Designing a nanobody against a halobacterial cobalamin biosynthesis protein

A tryptophan presents its broad ring from a strand of our target, a cobalamin biosynthesis protein from Halobacteria. Around it lie small side chains and glycines. What should a nanobody set against this surface? The structures and outcomes that follow are a model's predictions, plausible but untested by experiment.

Target sequence: MSDAISGLDAPDSLVEASPEAAYLWGRVAGDGHVDGDTVVVRAGEATAADRLAALFGATDIDRDRRVTEREYAHNTAVMRTSDEFTVRATTPVARQAAAAFGLPAAGETGGYRFDALTAHRRELLRGIVEGCGTVCYKSDANAVGISVVHDDRALLEAVQNHLDAVVVDAPYGGVNQTSSGGYWFGVADDAGPALGEWLYDGVDDSGLFAPQRRQKIESSIRRVRGGGDE

Starting nanobody: QVQLQESGGGLVQPGGSLRLSCAASGSIDGILFMGWYRQAPGKQREQVATITFTGRTKYADSVKGRFTISRDNAKNTVYLQMNSLKPEDTAVYYCNADYPTSSNSLQDSWGQGTQVTVSS

In silico complex, binder last:
């Protein structure tokens, strides 16, 4: 089963510290929730959804693809599909992770007790940024913008605390409200390339990443270097 | 700067459907979210629906279950599918995008609006 889905092996435990647990619960914090025995996590691409599903192992997993444009079946081989996927796992691990890491139910504020995952801070932050982060090339500044946006201010404050502890110097702005009532902050533009490289260093060996999100950060860094003339 | 162009408005009977589109162009990298707002004559502009870069949605209570917002990140386009339209949905619908200009500054952009009229 796991070999057919993504080639990822589920860890022995999702509630003990591991790169897999840090990445998964980072993704759930960024774009998911925990409610009772159910974990919900979203992804914007099929490969990322498959990898997240594989991390739950032999649990009851439902995977919904949401169509945002109608697919027109036709006599060509071209199909248009939604880039939105929801992975829903029913497992006792859900309650255990909510208790261990302070992961909230939908619409609630979490405690985000990620201190237990600090040995895997890179994977934790990668998961969170993939879940609720925006990465872009900023042509006016010739910089890489990394921003985090979420309805739960407490999550953003937890991310800032972890950024203070990483080996990369990644200054950031204060947590402020958006026009829609959520919260956001950005990493300083000149710190984006180093942080982005650090977030994805070594990731090919683990498979703990969303390919399109990685491609976005790499292309943005390449544009800074190409446009900046070393 | 981000430039936004709405389309898809029009006149429709109660119970009918419309699909609004909003295409973003210009310096579109880094958009945090896009959304739809509406303003009826004599009323304040109100949020209808928003969607983040990752697909997380919010809806006004008055449209939940009837309207669906979606985003095609490859096309930088946001859609609003409006079903079961009511005369109370009559308004100018505006597309909006928020994007950061620094680590602690947001800028928003607005389209010029598209009229939706629900009348028998």
């Amino acid at each position: 089963m796991s070999d057919a889905i993504s080639g990822l092996d589920a860890p022995d435990s999702l509630v003990e510290a591991s790169p897999e647990a840090a990445y998964l619960w980072g993704r759930v914090a960024g774009d998911g929730h925990v409610d009772g025995d159910t974990v919900v996590v979203r992804a914007g691409e099929a490969t990322a959804a498959d990898r997240l599903a594989a991390l739950f192992g032999a649990t009851d997993i439902d995977r919904d693809r949401r169509v945002t444009e109608r697919e027109y079946a036709h006599n060509t081989a071209v199909m248009r599909t939604s880039d939105e996927f929801t992975v829903r796992a029913t497992t006792p691990v859900a309650r255990q992770a909510a208790a261990a890491f302070g992961l909230p139910a939908a619409g609630e504020t979490g405690g985000y007790r990620f201190d237990a995952l600090t040995a895997h801070r890179r994977e934790l932050l990668r998961g969170i940024v993939e879940g609720c982060g925006t990465v872009c090339y900023k042509s006016d500044a010739n910089a890489v913008g990394i921003s985090v946006v979420h309805d739960d201010r407490a999550l953003l404050e937890a991310v800032q605390n972890h950024l203070d502890a990483v080996v990369v110097d990644a200054p950031y702005g204060g947590v402020n409200q958006t026009s829609s009532g959520g919260y956001w902050f950005g990493v300083a533009d000149d710190a984006g390339p180093a942080l982005g490289e650090w977030l994805y260093d070594g990731v090919d060996d683990s498979g703990l990443f969303a390919p399109q999100r990685r491609q976005k950060i790499e292309s943005s860094i390449r544009r800074v270097r190409g446009g900046g003339d070393e | 700067q981000v430039q936004l162009q709405e389309s898809g408005g029009g006149l429709v009977q109660p119970g009918g459907s419309l699909r609004l589109s909003c295409a973003a162009s210009g310096s579109i990298d880094g958009i945090l979210f896009m959304g739809w707002y509406r303003q009826a004559p004599g009323k304040q502009r109100e949020q209808v629906a928003t969607i983040t870069f990752t697909g997380r949605t919010k809806y006004a209570d008055s449209v939940k279950g009837r309207f669906t917002i979606s985003r095609d990140n490859a096309k930088n386009t946001v859609y609003l599918q409006m079903n079961s339209l009511k005369p109370e949905d009559t308004a100018v619908y505006y597309c909006n995008a928020d994007y950061p200009t620094s680590s602690n500054s947001l800028q928003d952009s607005w389209g010029q609006g598209t009229q939706v009229t629900v009348s028998s």

Numbering runs sequentially along each chain, without an antibody scheme. The tryptophan is target W184, initially touched by binder L32, P100 and L106. Each trial mutates the template, the best binder so far.

1. I51Y in CDR2 with L106V in CDR3 is predicted to weaken binding greatly. L106 lies against target T178 and W184, while I51 has no lasting target contact. The variant cannot be placed reliably. Valine may fall short, or tyrosine may disturb the nanobody's fold.

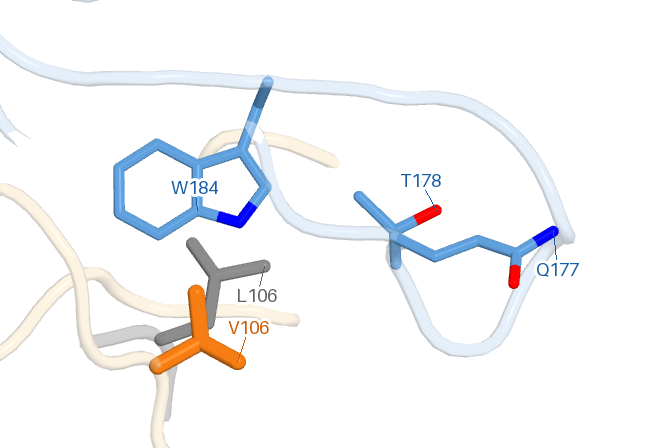
L106V near target T178 and W184, with the old side chain gray, the new one orange and target residues blue. The close-ups each come from a single predicted structure, whose polar contacts are dashed; the text counts only contacts that most of the models share.

2. L32I in CDR1 with T54N in CDR2 scores far above the template. Residue 32 keeps target W184 and trades T134 for V149. Where T54 only grazes the target, N54 hydrogen-bonds to the backbone of G131, and binder F53 gains target C132 and V149. An amide suits exposed backbone and may help seat the loop, though the credit cannot be divided. Both mutations enter the template.

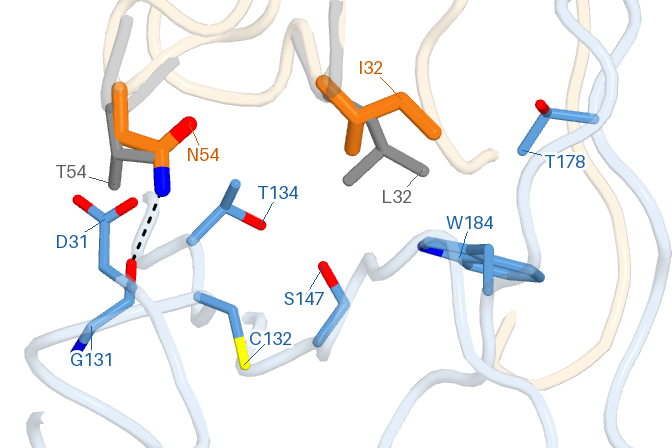
L32I and T54N with target G131, T134 and W184.

3. F53H in CDR2 with P100V in CDR3 is expected to give a weaker binder. F53 covers target C132, G133, T134 and V149; the more polar histidine retains only T134. V100 keeps target W184 and adds K138, but binder S103 loses its backbone hydrogen bond to target G186. Proline's rigidity may help hold CDR3 there.

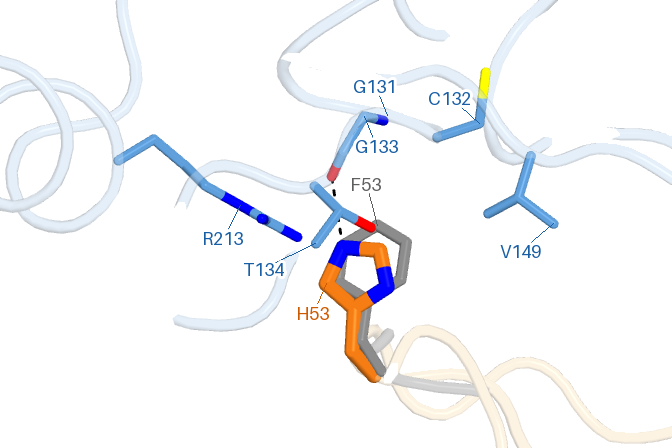
F53H beside target C132, G133, T134 and V149.

4. With N54G and, in CDR3, D98T, predicted binding weakens sharply. Glycine gives up the hydrogen bond to target G131, and threonine merely brushes target S179, to which D98 hydrogen-bonds. The pose shifts, plausibly because two polar anchors vanish together.

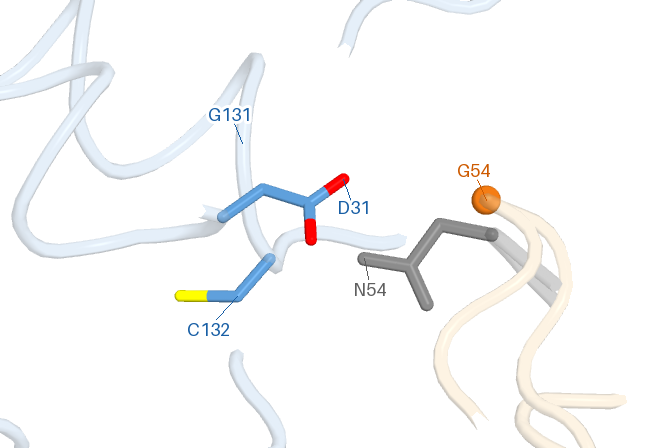
N54G near target D31, G131 and C132.

5. I32K with the CDR3 mutation S103Q scores far below the template. I32 rests on target V149 and W184, and S103 pairs backbone to backbone with target G186. No dependable pose emerges for the variant. A charge in a greasy patch could be responsible, as could extra bulk in a close strand pairing.

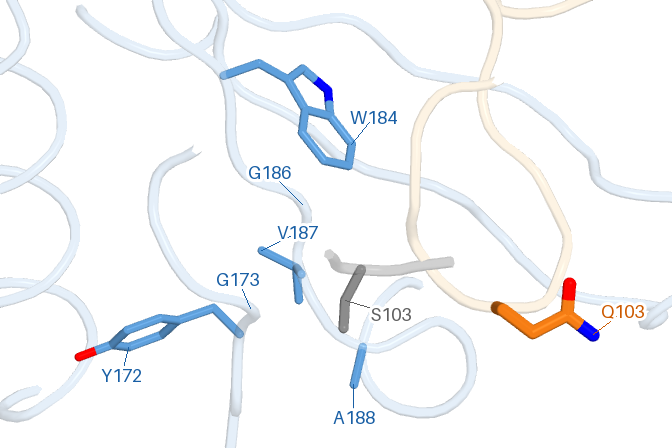
S103Q, overlaid on the template's pose, near target W184, G186 and V187.

6. F33Y in CDR1 with R56N in CDR2 leaves predicted binding about the same. Residue 33 keeps target T178 and S180, exchanging S179 for V149. R56 forms a salt bridge with target D31 but sits near the positive R42; N56 hydrogen-bonds to both. Losing an attraction and a repulsion may even out. The template stands.

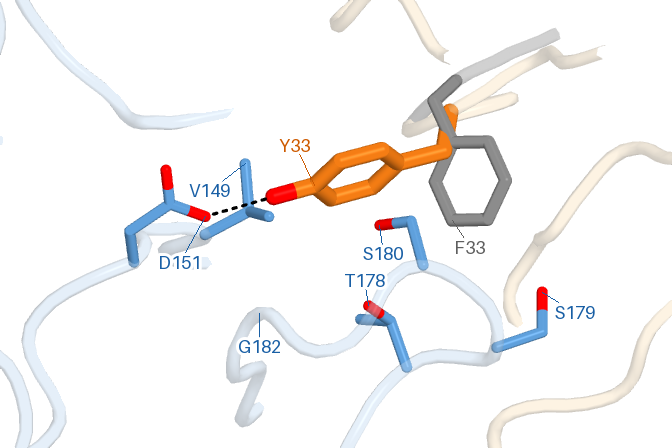
F33Y among target V149, T178, S179 and S180.

7. Pairing F33Y with F53Y is predicted to weaken binding. Y33 keeps the old contacts and adds a hydrogen bond to the backbone of target S180. Y53, like histidine earlier, holds only T134 of the four target residues under F53. Since F33Y is tolerated in trial 6, suspicion falls on the hydroxyl at 53.

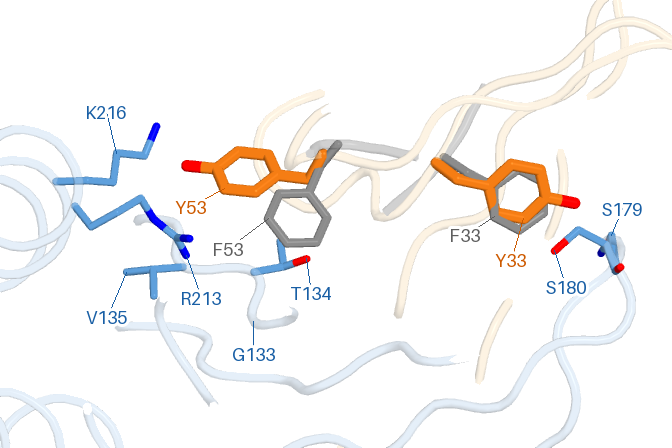
F53Y and F33Y with target G133, T134, S179 and S180.

8. S103G with L106S scores below the template. G103 loses the pairing with target G186, and S106 keeps target W184 but not T178. Glycine probably loosens the loop, while serine offers little nonpolar surface.

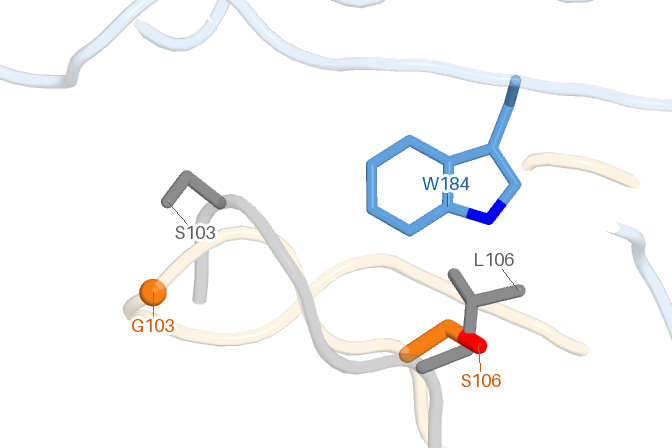
S103G and L106S beside target W184, with the template overlaid on the variant's pose.

9. F33I with D108E in CDR3 is expected to make a stronger binder. I33 keeps target T178 and S180 and releases S179, against which binder D98 now packs. E108 just reaches S179, whereas D108 has no stable contact. A smaller hydrophobe may let this target loop settle, though either mutation could be responsible. Both join the template.

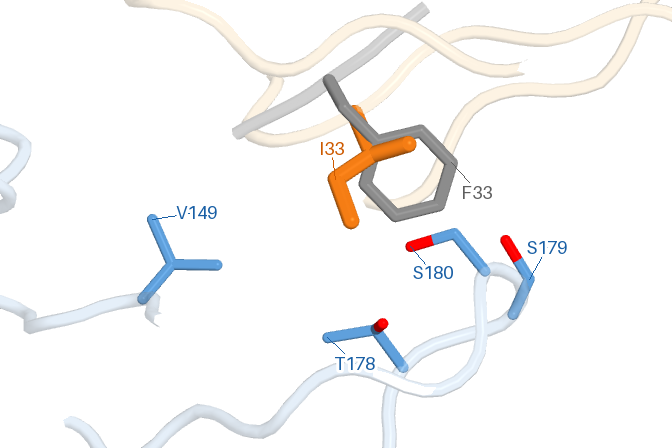
F33I beside target V149, T178, S179 and S180.

10. Combining I32L with P100V weakens predicted binding. Both positions keep their target partners: T134 and W184 for 32, W184 for 100. However, binder D29 loses a hydrogen bond to target Y137, and the S103 bond to target G186 breaks again. That repeat points tentatively to the missing proline.

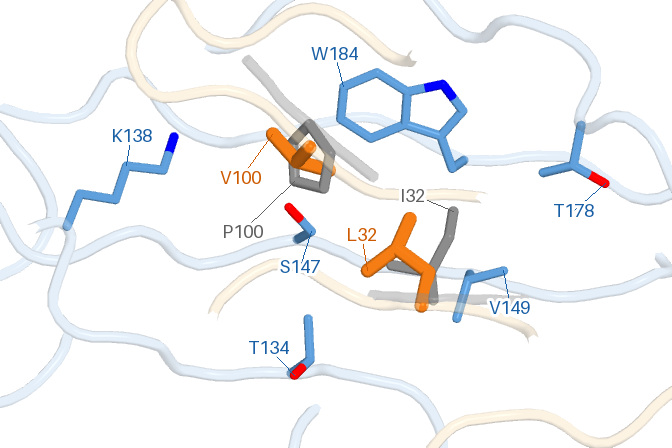
I32L and P100V around target T134, V149 and W184.

11. S102T and L106F, both in CDR3, score below the template. Residue 102 grazes the target before and after, and F106 keeps leucine's target partners, T178 and W184. Yet binder I32 loses target T134, and I33 loses T178. The larger ring may nudge CDR1 aside.

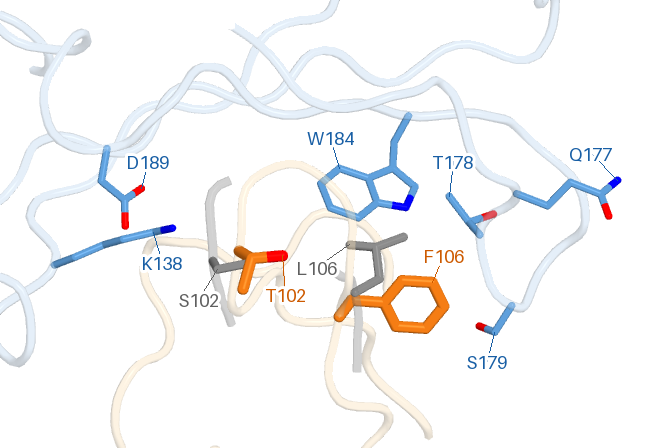
L106F and S102T near target K138, T178 and W184.

12. D29E, alone in CDR1, makes no appreciable difference to predicted binding. Glutamate keeps target C136 but drops aspartate's salt bridge to K216 and hydrogen bond to the Y137 backbone. These links seem to add little, perhaps because water competes for them. The template is unchanged.

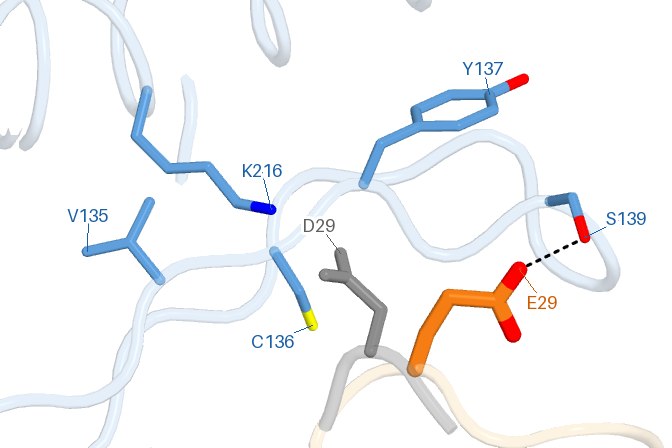
D29E beside target C136, Y137 and K216.

13. G30I, also in CDR1, is predicted to strengthen binding. Glycine scarcely meets target C136, while isoleucine sits against both T134 and C136. Binder I33 gains target V149, N54 bonds to the target G133 backbone, and D29 leaves its old partners for target K138. This single mutation earns the credit, probably by covering nonpolar surface, and enters the template.

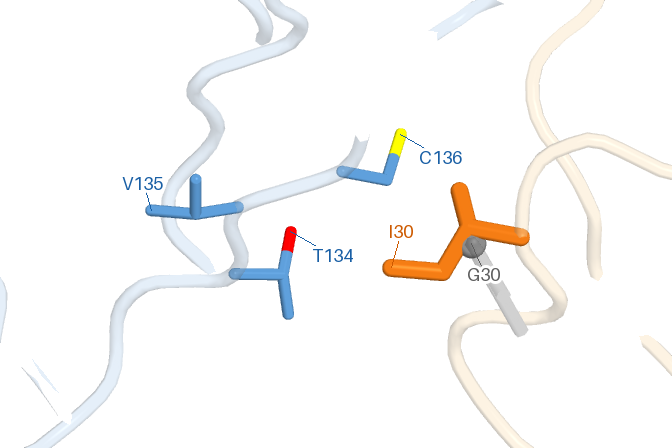
G30I against target T134, V135 and C136.

14. D29F with P100V is expected to be a far weaker binder. F29 loses aspartate's contact with target K138 and finds no replacement. V100 still touches target W184, but binder I30 loses target T134, and S103 again parts from target G186. The lost proline and a stranded aromatic ring may both contribute.

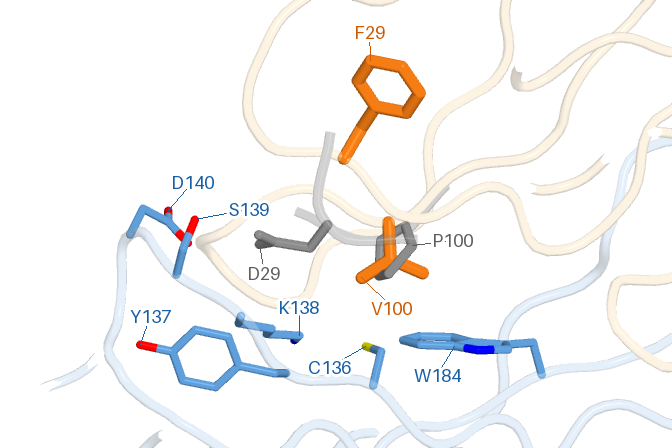
D29F and P100V near target C136, K138 and W184.

The best design comes from trial 13. It carries G30I, L32I, F33I, T54N and D108E, scores far above the start and has a confidently modelled interface.

Final nanobody: QVQLQESGGGLVQPGGSLRLSCAASGSIDIIIIMGWYRQAPGKQREQVATITFNGRTKYADSVKGRFTISRDNAKNTVYLQMNSLKPEDTAVYYCNADYPTSSNSLQESWGQGTQVTVSS

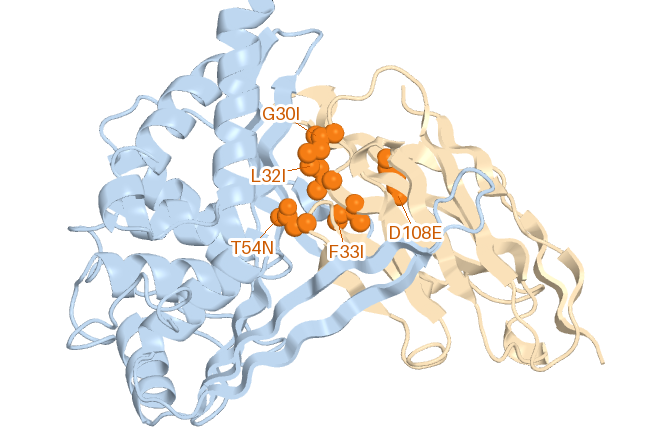
The final complex, target pale blue and binder pale orange, with side chains changed from the start as orange spheres.

So what does this target want? The predictions favor branched hydrophobes in CDR1: isoleucines at binder 30, 32 and 33, covering target T134, C136, V149, T178 and W184. In CDR3 they favor P100 and L106 against target W184, and a small S103 pairing with target G186. They also favor phenylalanine at binder 53 and hydrogen-bonding side chains at the edges: N54 toward the target backbone at G131 to G133, and D98 toward target S179. Binder 29 accepts either acidic residue, and the salt bridge from binder 56 appears replaceable.

The predictions argue against a charge at binder 32, polar rings at 53, an aromatic at 29, valine at 100, stripping the polar anchors, and shrinking or enlarging 103 and 106. These warnings come from paired mutations, so blame at any one position remains an inference.